# Antibody variants against a Paenibacillus recombinase family protein

The target, a Paenibacillus recombinase family protein or one domain of it: MSDKEAVIYCRVGREEQLMDKEAIIYCRTATTEQDINAQLELCKKHANEQGYTIENVFWDHGVSTNADRPKFDDLRKFMDGNPNGTLIVSSYDRLHRDSISMYNFIQFAKGANYNVVSASNNDSSLKELELICGIDKMVKEQEASE

The starting antibody Fv: VH: QVQLQESGPGLVKPSETLSLTCTVSGFLVSGYGWHWVRQAPGKGLEWLGVIYSNGETEYNTPFTSRLTISVDTSKNQFSLKLSSVTAADTAVYYCARLLGRSDNHWGQGTLVTVSS VL: EIVLTQSPDFQSVTPKEKVTITCRASQSIHKVLHWYQQKPDQSPKLLIKHASILESGIPSRFSGSGSGTDFTLTINSLEAEDAATYYCQQNLNGLATFGQGTKLEIK

Computed backbone of the complex, before any changes:
């Protein structure tokens, strides 16, 4: 018999060790309560399939990416105070749709040593998204300095 | 290995400011979030607030106008100030690290009495 | 604001009995609930995290269950050393609150 736990410092990797595997979830809808439950259930399903215990859940109901998002602010504070984790979203556009904001969030998550995971099969890899957003940020900053 | 220790005056006069410091060893204070919790004699635990590594804070709603939590990274300490105290603020005050991935850690607690 | 209500406030119990303590949240907190034990003149000690995960070093007679709004801490065969006050605590969305506590005494 074995009591196995995976030890994960930065990311789920090839070199597994026994440790509690914990993730946090962020959800955001601009619409009905039912939409947020669908996002949450998708994230929970992904967490369960990958062996994560759900440590916390943050949500902004009925809020666009351009409005104040108090629970997204709470998420960032939580990540900063509890580094070395995993954040699960139903799709990356729940965090930001704006390239500059998304790039900045990716850098923040790296600084807090977080793996950011989308439960959606439709999303690009986080690495690809980072590259695209970073190029777009540089282009926009160049245009503003003119 | 992580140890938290509260320090500060045990007696504070009404209307004055209660000031406590938590000294942290075994971890850098700048790397994590740190909490204050209090317990009035014979009563339950009451969460006061948290400070994060970037200096941002969250306070329990009843305390938002009176509570300040700050960090001093050079001394590896974080602190609590509670202004305009009354007898109702008499309590044991704990500094704590609540809900990290590694461990939950609490100081030994320090009694602060608010009395004339 | 999420309010946690524990039941009972107080219970006097005989050793070896099964003890059940409940915690009810004013809104769903999923499994973001933790249980602490506090003995007189001591700091609180974490027993159960995330509703049902036993903390390292805690005896297996302790268990937790629940999700959503209703949570239970169970001590399957009470020992004298378990006389203490027990608290539930939630930190959904990063803001923490505690239940009012349940005091267990030994008859």
């Amino acid at each position: 018999m074995s009591d196995k736990e995976a030890v994960i410092y930065c990311r789920v990797g090839r070199e597994e060790q026994l440790m509690d595997k914990e993730a946090i979830i962020y959800c955001r809808t601009a619409t009905t309560e039912q939409d947020i439950n669908a996002q949450l259930e998708l994230c929970k399903k992904h967490a369960n399939e990958q062996g994560y215990t759900i440590e916390n859940v943050f949500w902004d109901h009925g809020v666009s990416t351009n409005a104040d998002r108090p629970k997204f602010d709470d998420l960032r504070k939580f990540m900063d105070g509890n580094p070395n984790g995993t954040l699960i979203v139903s799709s990356y556009d729940r965090l930001h749709r704006d390239s500059i904001s998304m790039y900045n969030f990716i850098q923040f998550a790296k600084g807090a040593n977080y793996n950011v995971v989308s439960a959606s099969n439709n999303d690009s890899s986080l690495k690809e998204l980072e590259l695209i957003c970073g190029i777009d940020k540089m282009v926009k900053e160049q245009e503003a300095s003119e | 290995q992580v140890q938290l220790q509260e320090s500060g005056p045990g007696l504070v006069k009404p209307s004055e400011t209660l000031s406590l410091t938590c000294t942290v060893s075994g971890f850098l204070v700048s790397g994590y979030g740190w909490h204050w919790v209090r317990q009035a004699p014979g009563k339950g635990l009451e969460w006061l607030g948290v400070i994060y590594s970037n200096g941002e804070t969250e306070y329990n709603t009843p305390f938002t106008s009176r509570l300040t939590i700050s960090v001093d990274t050079s001394k590896n300490q974080f602190s609590l100030k509670l202004s305009s105290v009354t007898a109702a603020d008499t309590a044991v005050y704990y500094c704590a690290r609540l809900l990290g991935r590694s461990d939950n850690h609490w100081g030994q607690g320090t009694l602060v009495t608010v009395s004339s | 604001e999420i309010v946690l209500t524990q039941s009972p406030d107080f219970q006097s119990v005989t050793p070896k009995e099964k003890v059940t303590i409940t915690c009810r949240a004013s809104q769903s907190i999923h499994k973001v609930l933790h249980w602490y034990q506090q003995k007189p003149d001591q700091s609180p000690k974490l027993l159960i995290k995330h509703a049902s995960i036993l903390e390292s070093g805690i005896p297996s007679r302790f268990s937790g269950s629940g999700s959503g709004t209703d949570f239970t801490l169970t001590i399957n065969s009470l020992e004298a050393e378990d006389a203490a006050t027990y608290y539930c605590q939630q930190n959904l969305n990063g803001l923490a609150t505690f239940g009012q506590g349940t005091k267990l005494e030994i008859k």

The site spans a helix carrying D74, K77, D80 and G81, the following loop at N82 and P83, and strand residues E22 and N56 to W59, with loop residue E55 alongside. Target residues have no prefix; antibody residues take H: (heavy) or L: (light), numbered sequentially along each chain. All structures and binding outcomes are computed, not measured.

## Round 1

Problem: Should I prioritize H:G33L over the starting design, the initial parent sequence?

Solution: No; predicted binding falls sharply. In CDR-H1, glycine makes a backbone-to-backbone hydrogen bond with G81. The leucine variant cannot be placed reliably, suggesting that this close approach leaves little room for a side chain.

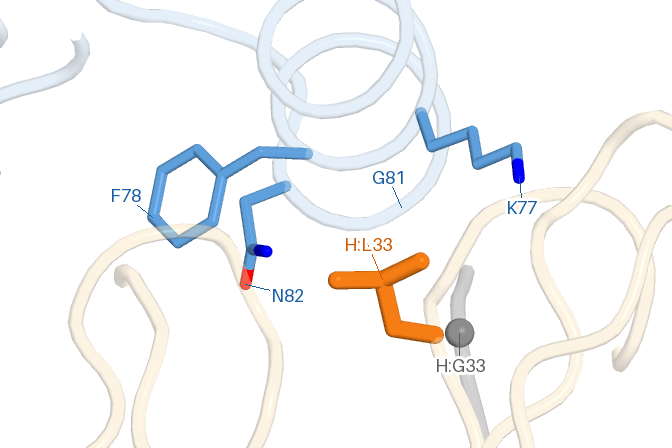
H:G33L, overlaid on the parent's pose near K77, F78, G81 and N82, with the old residue gray, the new orange and the target blue. Dashes in these pictures mark polar contacts in a single prediction; only those that persist from model to model count as bonds in the text.

## Round 2

Problem: Does H:N54S do anything to binding at all?

Solution: Yes, it strengthens predicted binding and joins the parent sequence. Both versions of this CDR-H2 residue hydrogen-bond to D80 through the backbone. Serine may suit the loop better, but the contacts do not explain the gain.

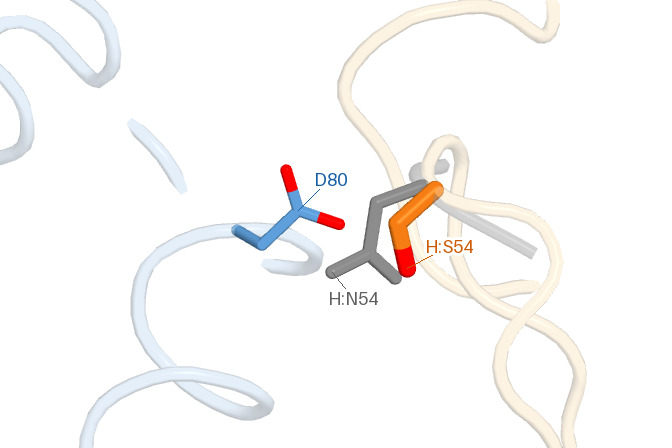
H:N54S beside target D80.

## Round 3

Problem: The L:H50F variant and the parent sequence bind about equally. True or false?

Solution: False; the variant is predicted to bind far worse. The CDR-L2 histidine hydrogen-bonds to E22 and rests against T53 and E55. Phenylalanine yields no dependable model of the complex, probably because its ring offers this acidic patch no hydrogen bond donor.

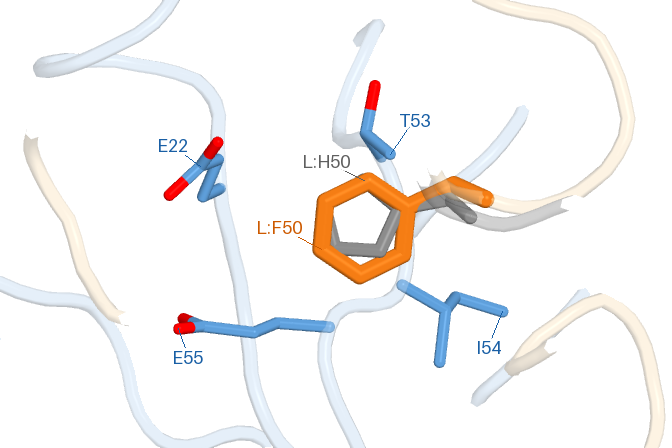
L:H50F with target E22, T53, I54 and E55.

## Round 4

Problem: Can you tell me whether H:E58D affects binding?

Solution: It seems to: modelled binding improves, and the replacement is kept. Either acid at this CDR-H2 position forms a salt bridge with K77 while lying near the negative D74. The shorter aspartate may balance attraction and repulsion better, although the contacts are unchanged.

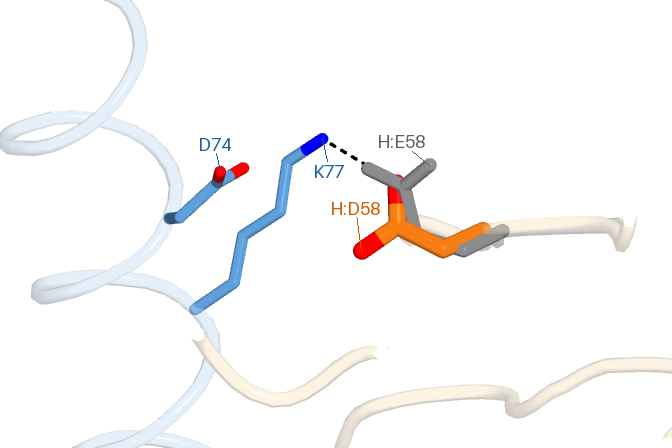
H:E58D with target D74 and K77.

## Round 5

Problem: Does H:R101Y deserve priority when choosing binders to make?

Solution: No; predicted binding falls. This CDR-H3 arginine forms salt bridges with E22 and E55 and hydrogen-bonds to Y114 and the backbone of N82 and P83. Tyrosine keeps the Y114 bond and packs more widely, but loses the salt bridges and backbone bonds.

Elsewhere, hydrogen bonds form from H:R97 to N82 and L:H50 to E55, while the L:K49 salt bridge to D20 and the L:H50 bond to E22 disappear. Extra packing apparently cannot replace arginine's polar network.

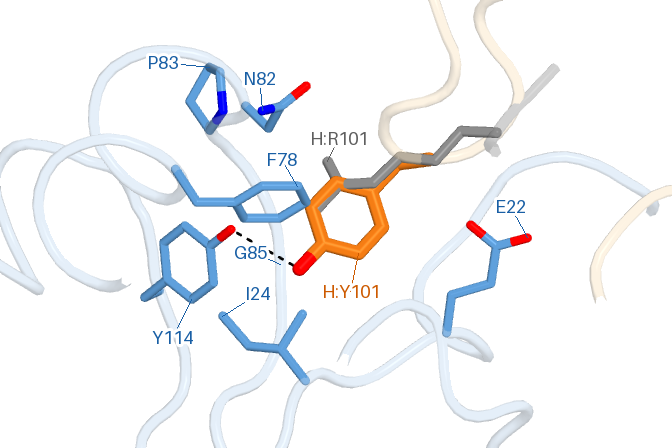
H:R101Y among target E22, F78, N82, P83 and Y114.

## Round 6

Problem: Does L:N93A change binding at all?

Solution: Not really; it is predicted to be neutral, and asparagine stays. Alanine preserves this CDR-L3 position's backbone hydrogen bond to N56 and its contact with F58 and K71, so the side-chain amide seems dispensable.

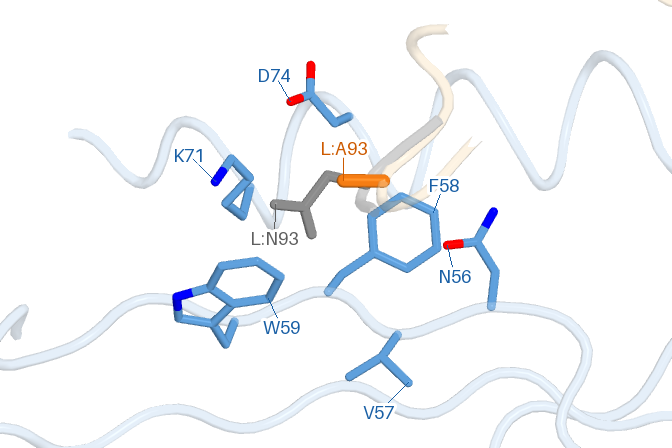
L:N93A near target N56, F58 and K71.

## Round 7

Problem: H:S53G leaves binding about equal to that of the parent sequence. True or false?

Solution: True, as modelled, and serine stays. Glycine gives up a side-chain hydrogen bond from CDR-H2 to D80 but retains the backbone one, which suggests the hydroxyl adds little.

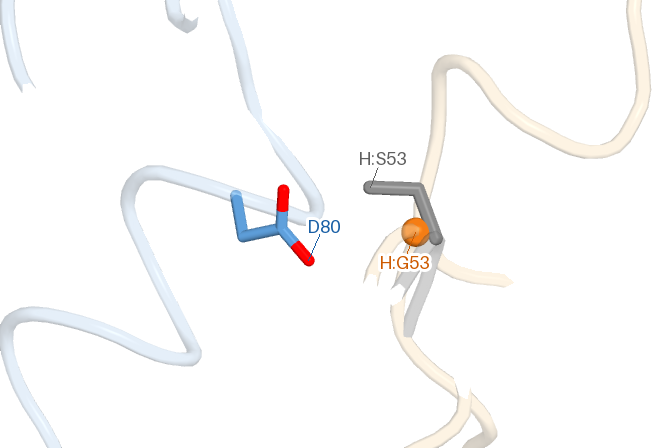
H:S53G beside target D80.

## Round 8

Problem: Does L:L92W affect how the antibody binds?

Solution: It seems to: predicted binding weakens greatly. The CDR-L3 leucine lies against V57 and W59. With tryptophan, no convincing bound arrangement emerges, perhaps because the large ring cannot fit against this strand.

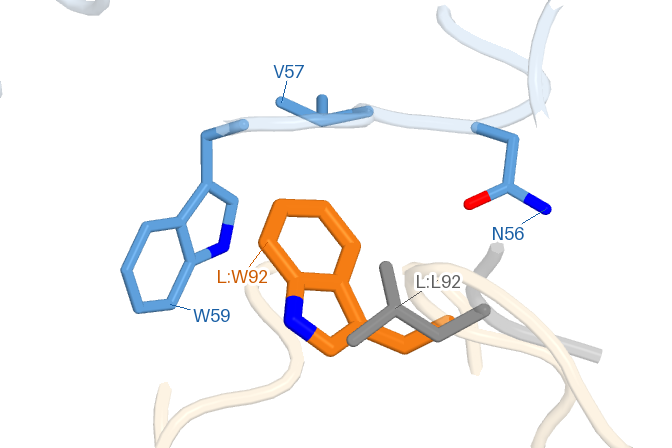
L:L92W with target N56, V57 and W59.

## Round 9

Problem: Should I put H:E56R high on my list?

Solution: No; computed binding drops steeply. Both side chains lean on K77 from CDR-H2, so packing does not explain the difference. The likely cause is charge reversal, which puts a positive group beside the lysine.

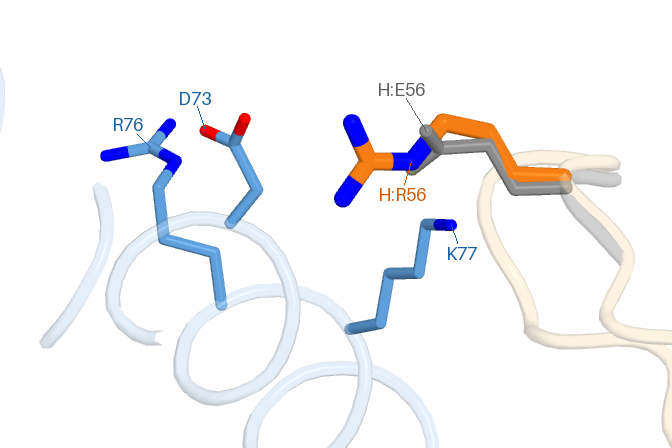
H:E56R near target D73, R76 and K77.

## Round 10

Problem: Does H:L98G make any difference to binding?

Solution: Yes, it strengthens predicted binding and is carried forward. Either residue in CDR-H3 only grazes N82, and the changes lie elsewhere. H:F27 now contacts R11, H:S53 trades its side-chain bond to D80 for one to R11, and H:R101 loses its packing and salt bridge with E22. Removing leucine may let the antibody settle differently.

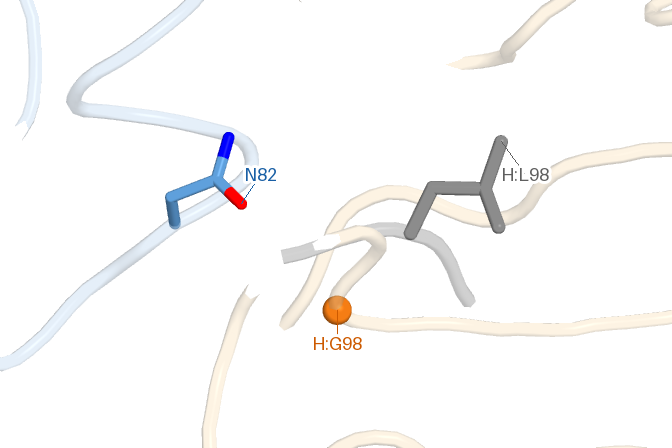
H:L98G beside target N82.

## Round 11

Problem: The H:Y52D variant binds about as well as the parent sequence. True or false?

Solution: False; it is predicted to bind far worse. The CDR-H2 tyrosine covers K77 and G81 on the helix, whereas the aspartate variant finds no trustworthy placement. Losing the ring and adding negative charge near D80 could both contribute.

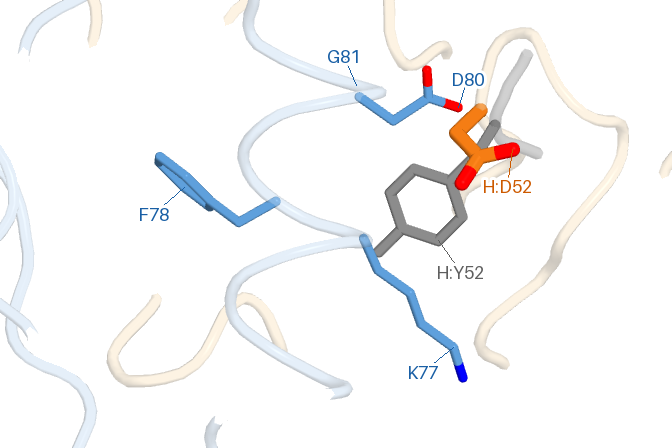
H:Y52D with target K77, F78, D80 and G81.

## Round 12

Problem: Can you tell me whether H:L28P/L:N93F affects binding?

Solution: It seems to: predicted binding improves, and both replacements enter the parent sequence. In CDR-H1, proline sits against C10, which leucine only brushed. L:F93 keeps the backbone bond to N56 and the contacts with F58 and K71, loses a hydrogen bond that asparagine makes to the V57 backbone in the current parent, and adds packing with V57 and W59. L:H30 also takes over from L:L92 against W59. This round alone cannot assign credit to either replacement.

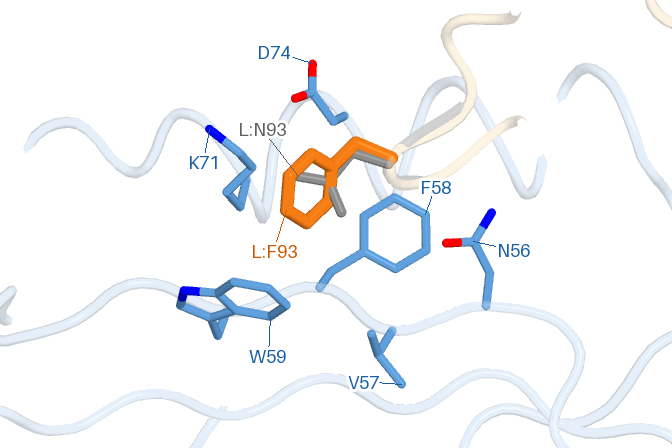
L:N93F with target N56, V57, F58, W59 and K71.

## Round 13

Problem: Should I prioritize L:F93G?

Solution: There is no particular reason to; predicted binding is about unchanged, so phenylalanine stays. Glycine loses all the ring's packing but retains the backbone bond to N56. That hints that H:L28P drives the previous gain, although it is never tested alone.

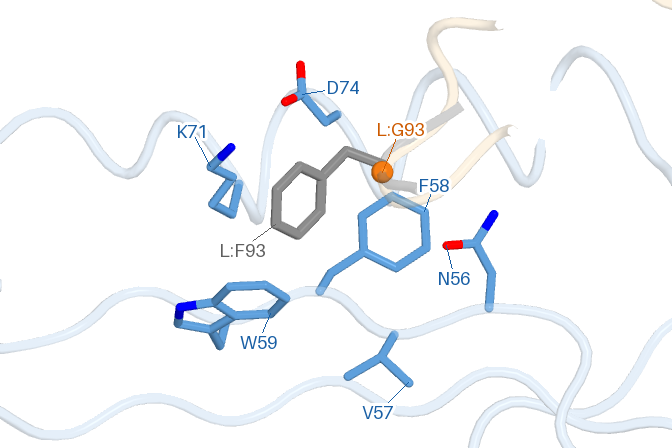
L:F93G with target N56, V57, F58, W59 and K71.

## Round 14

Problem: Does H:G33K do anything to binding?

Solution: Yes, it weakens predicted binding severely. Glycine bonds to the G81 backbone, while the lysine variant has no reliable bound model. Since a charged side chain fails as leucine does, lack of space is the likely explanation.

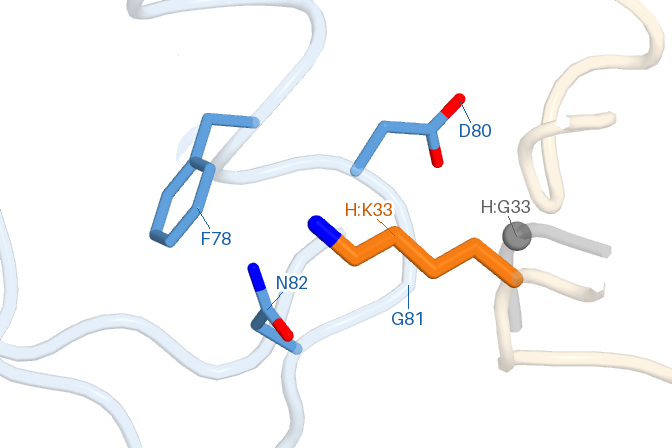
H:G33K near target F78, D80, G81 and N82.

## What this target wants from a binder

The best design carries H:L28P/H:N54S/H:E58D/H:L98G/L:N93F. Its interface is modelled with confidence, and it is predicted to bind far better than the start.

Its sequence: VH: QVQLQESGPGLVKPSETLSLTCTVSGFPVSGYGWHWVRQAPGKGLEWLGVIYSSGETDYNTPFTSRLTISVDTSKNQFSLKLSSVTAADTAVYYCARGLGRSDNHWGQGTLVTVSS VL: EIVLTQSPDFQSVTPKEKVTITCRASQSIHKVLHWYQQKPDQSPKLLIKHASILESGIPSRFSGSGSGTDFTLTINSLEAEDAATYYCQQNLFGLATFGQGTKLEIK

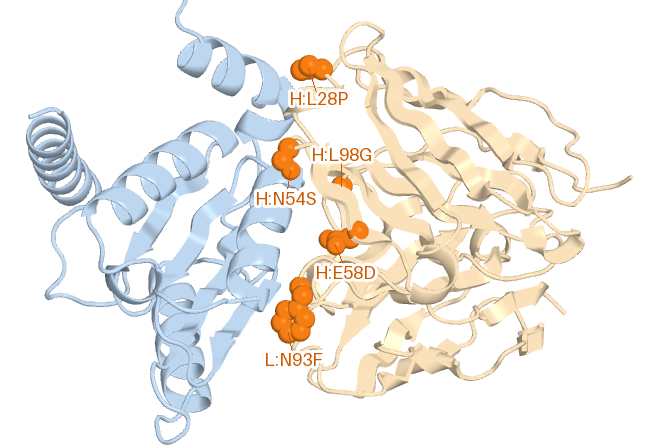
The final complex, with the target pale blue, the antibody pale orange and the side chains that differ from the start as orange spheres.

Along the helix, the predictions favor glycine at H:33 against G81, an aromatic ring at H:52, serine at H:54, and acids near K77: glutamate at H:56 and aspartate at H:58. At the acidic E22 and E55 patch, they favor positive H:R101 and hydrogen-bonding L:H50. They also prefer glycine at H:98, leucine over tryptophan at L:92 and, less certainly, proline at H:28. H:53 and L:93 bond through their backbones and tolerate the replacements tried.

The predictions argue against added bulk at H:33 or L:92, positive charge at H:56, a small acid at H:52, and removing the charge at H:101 or the hydrogen bond donor at L:50.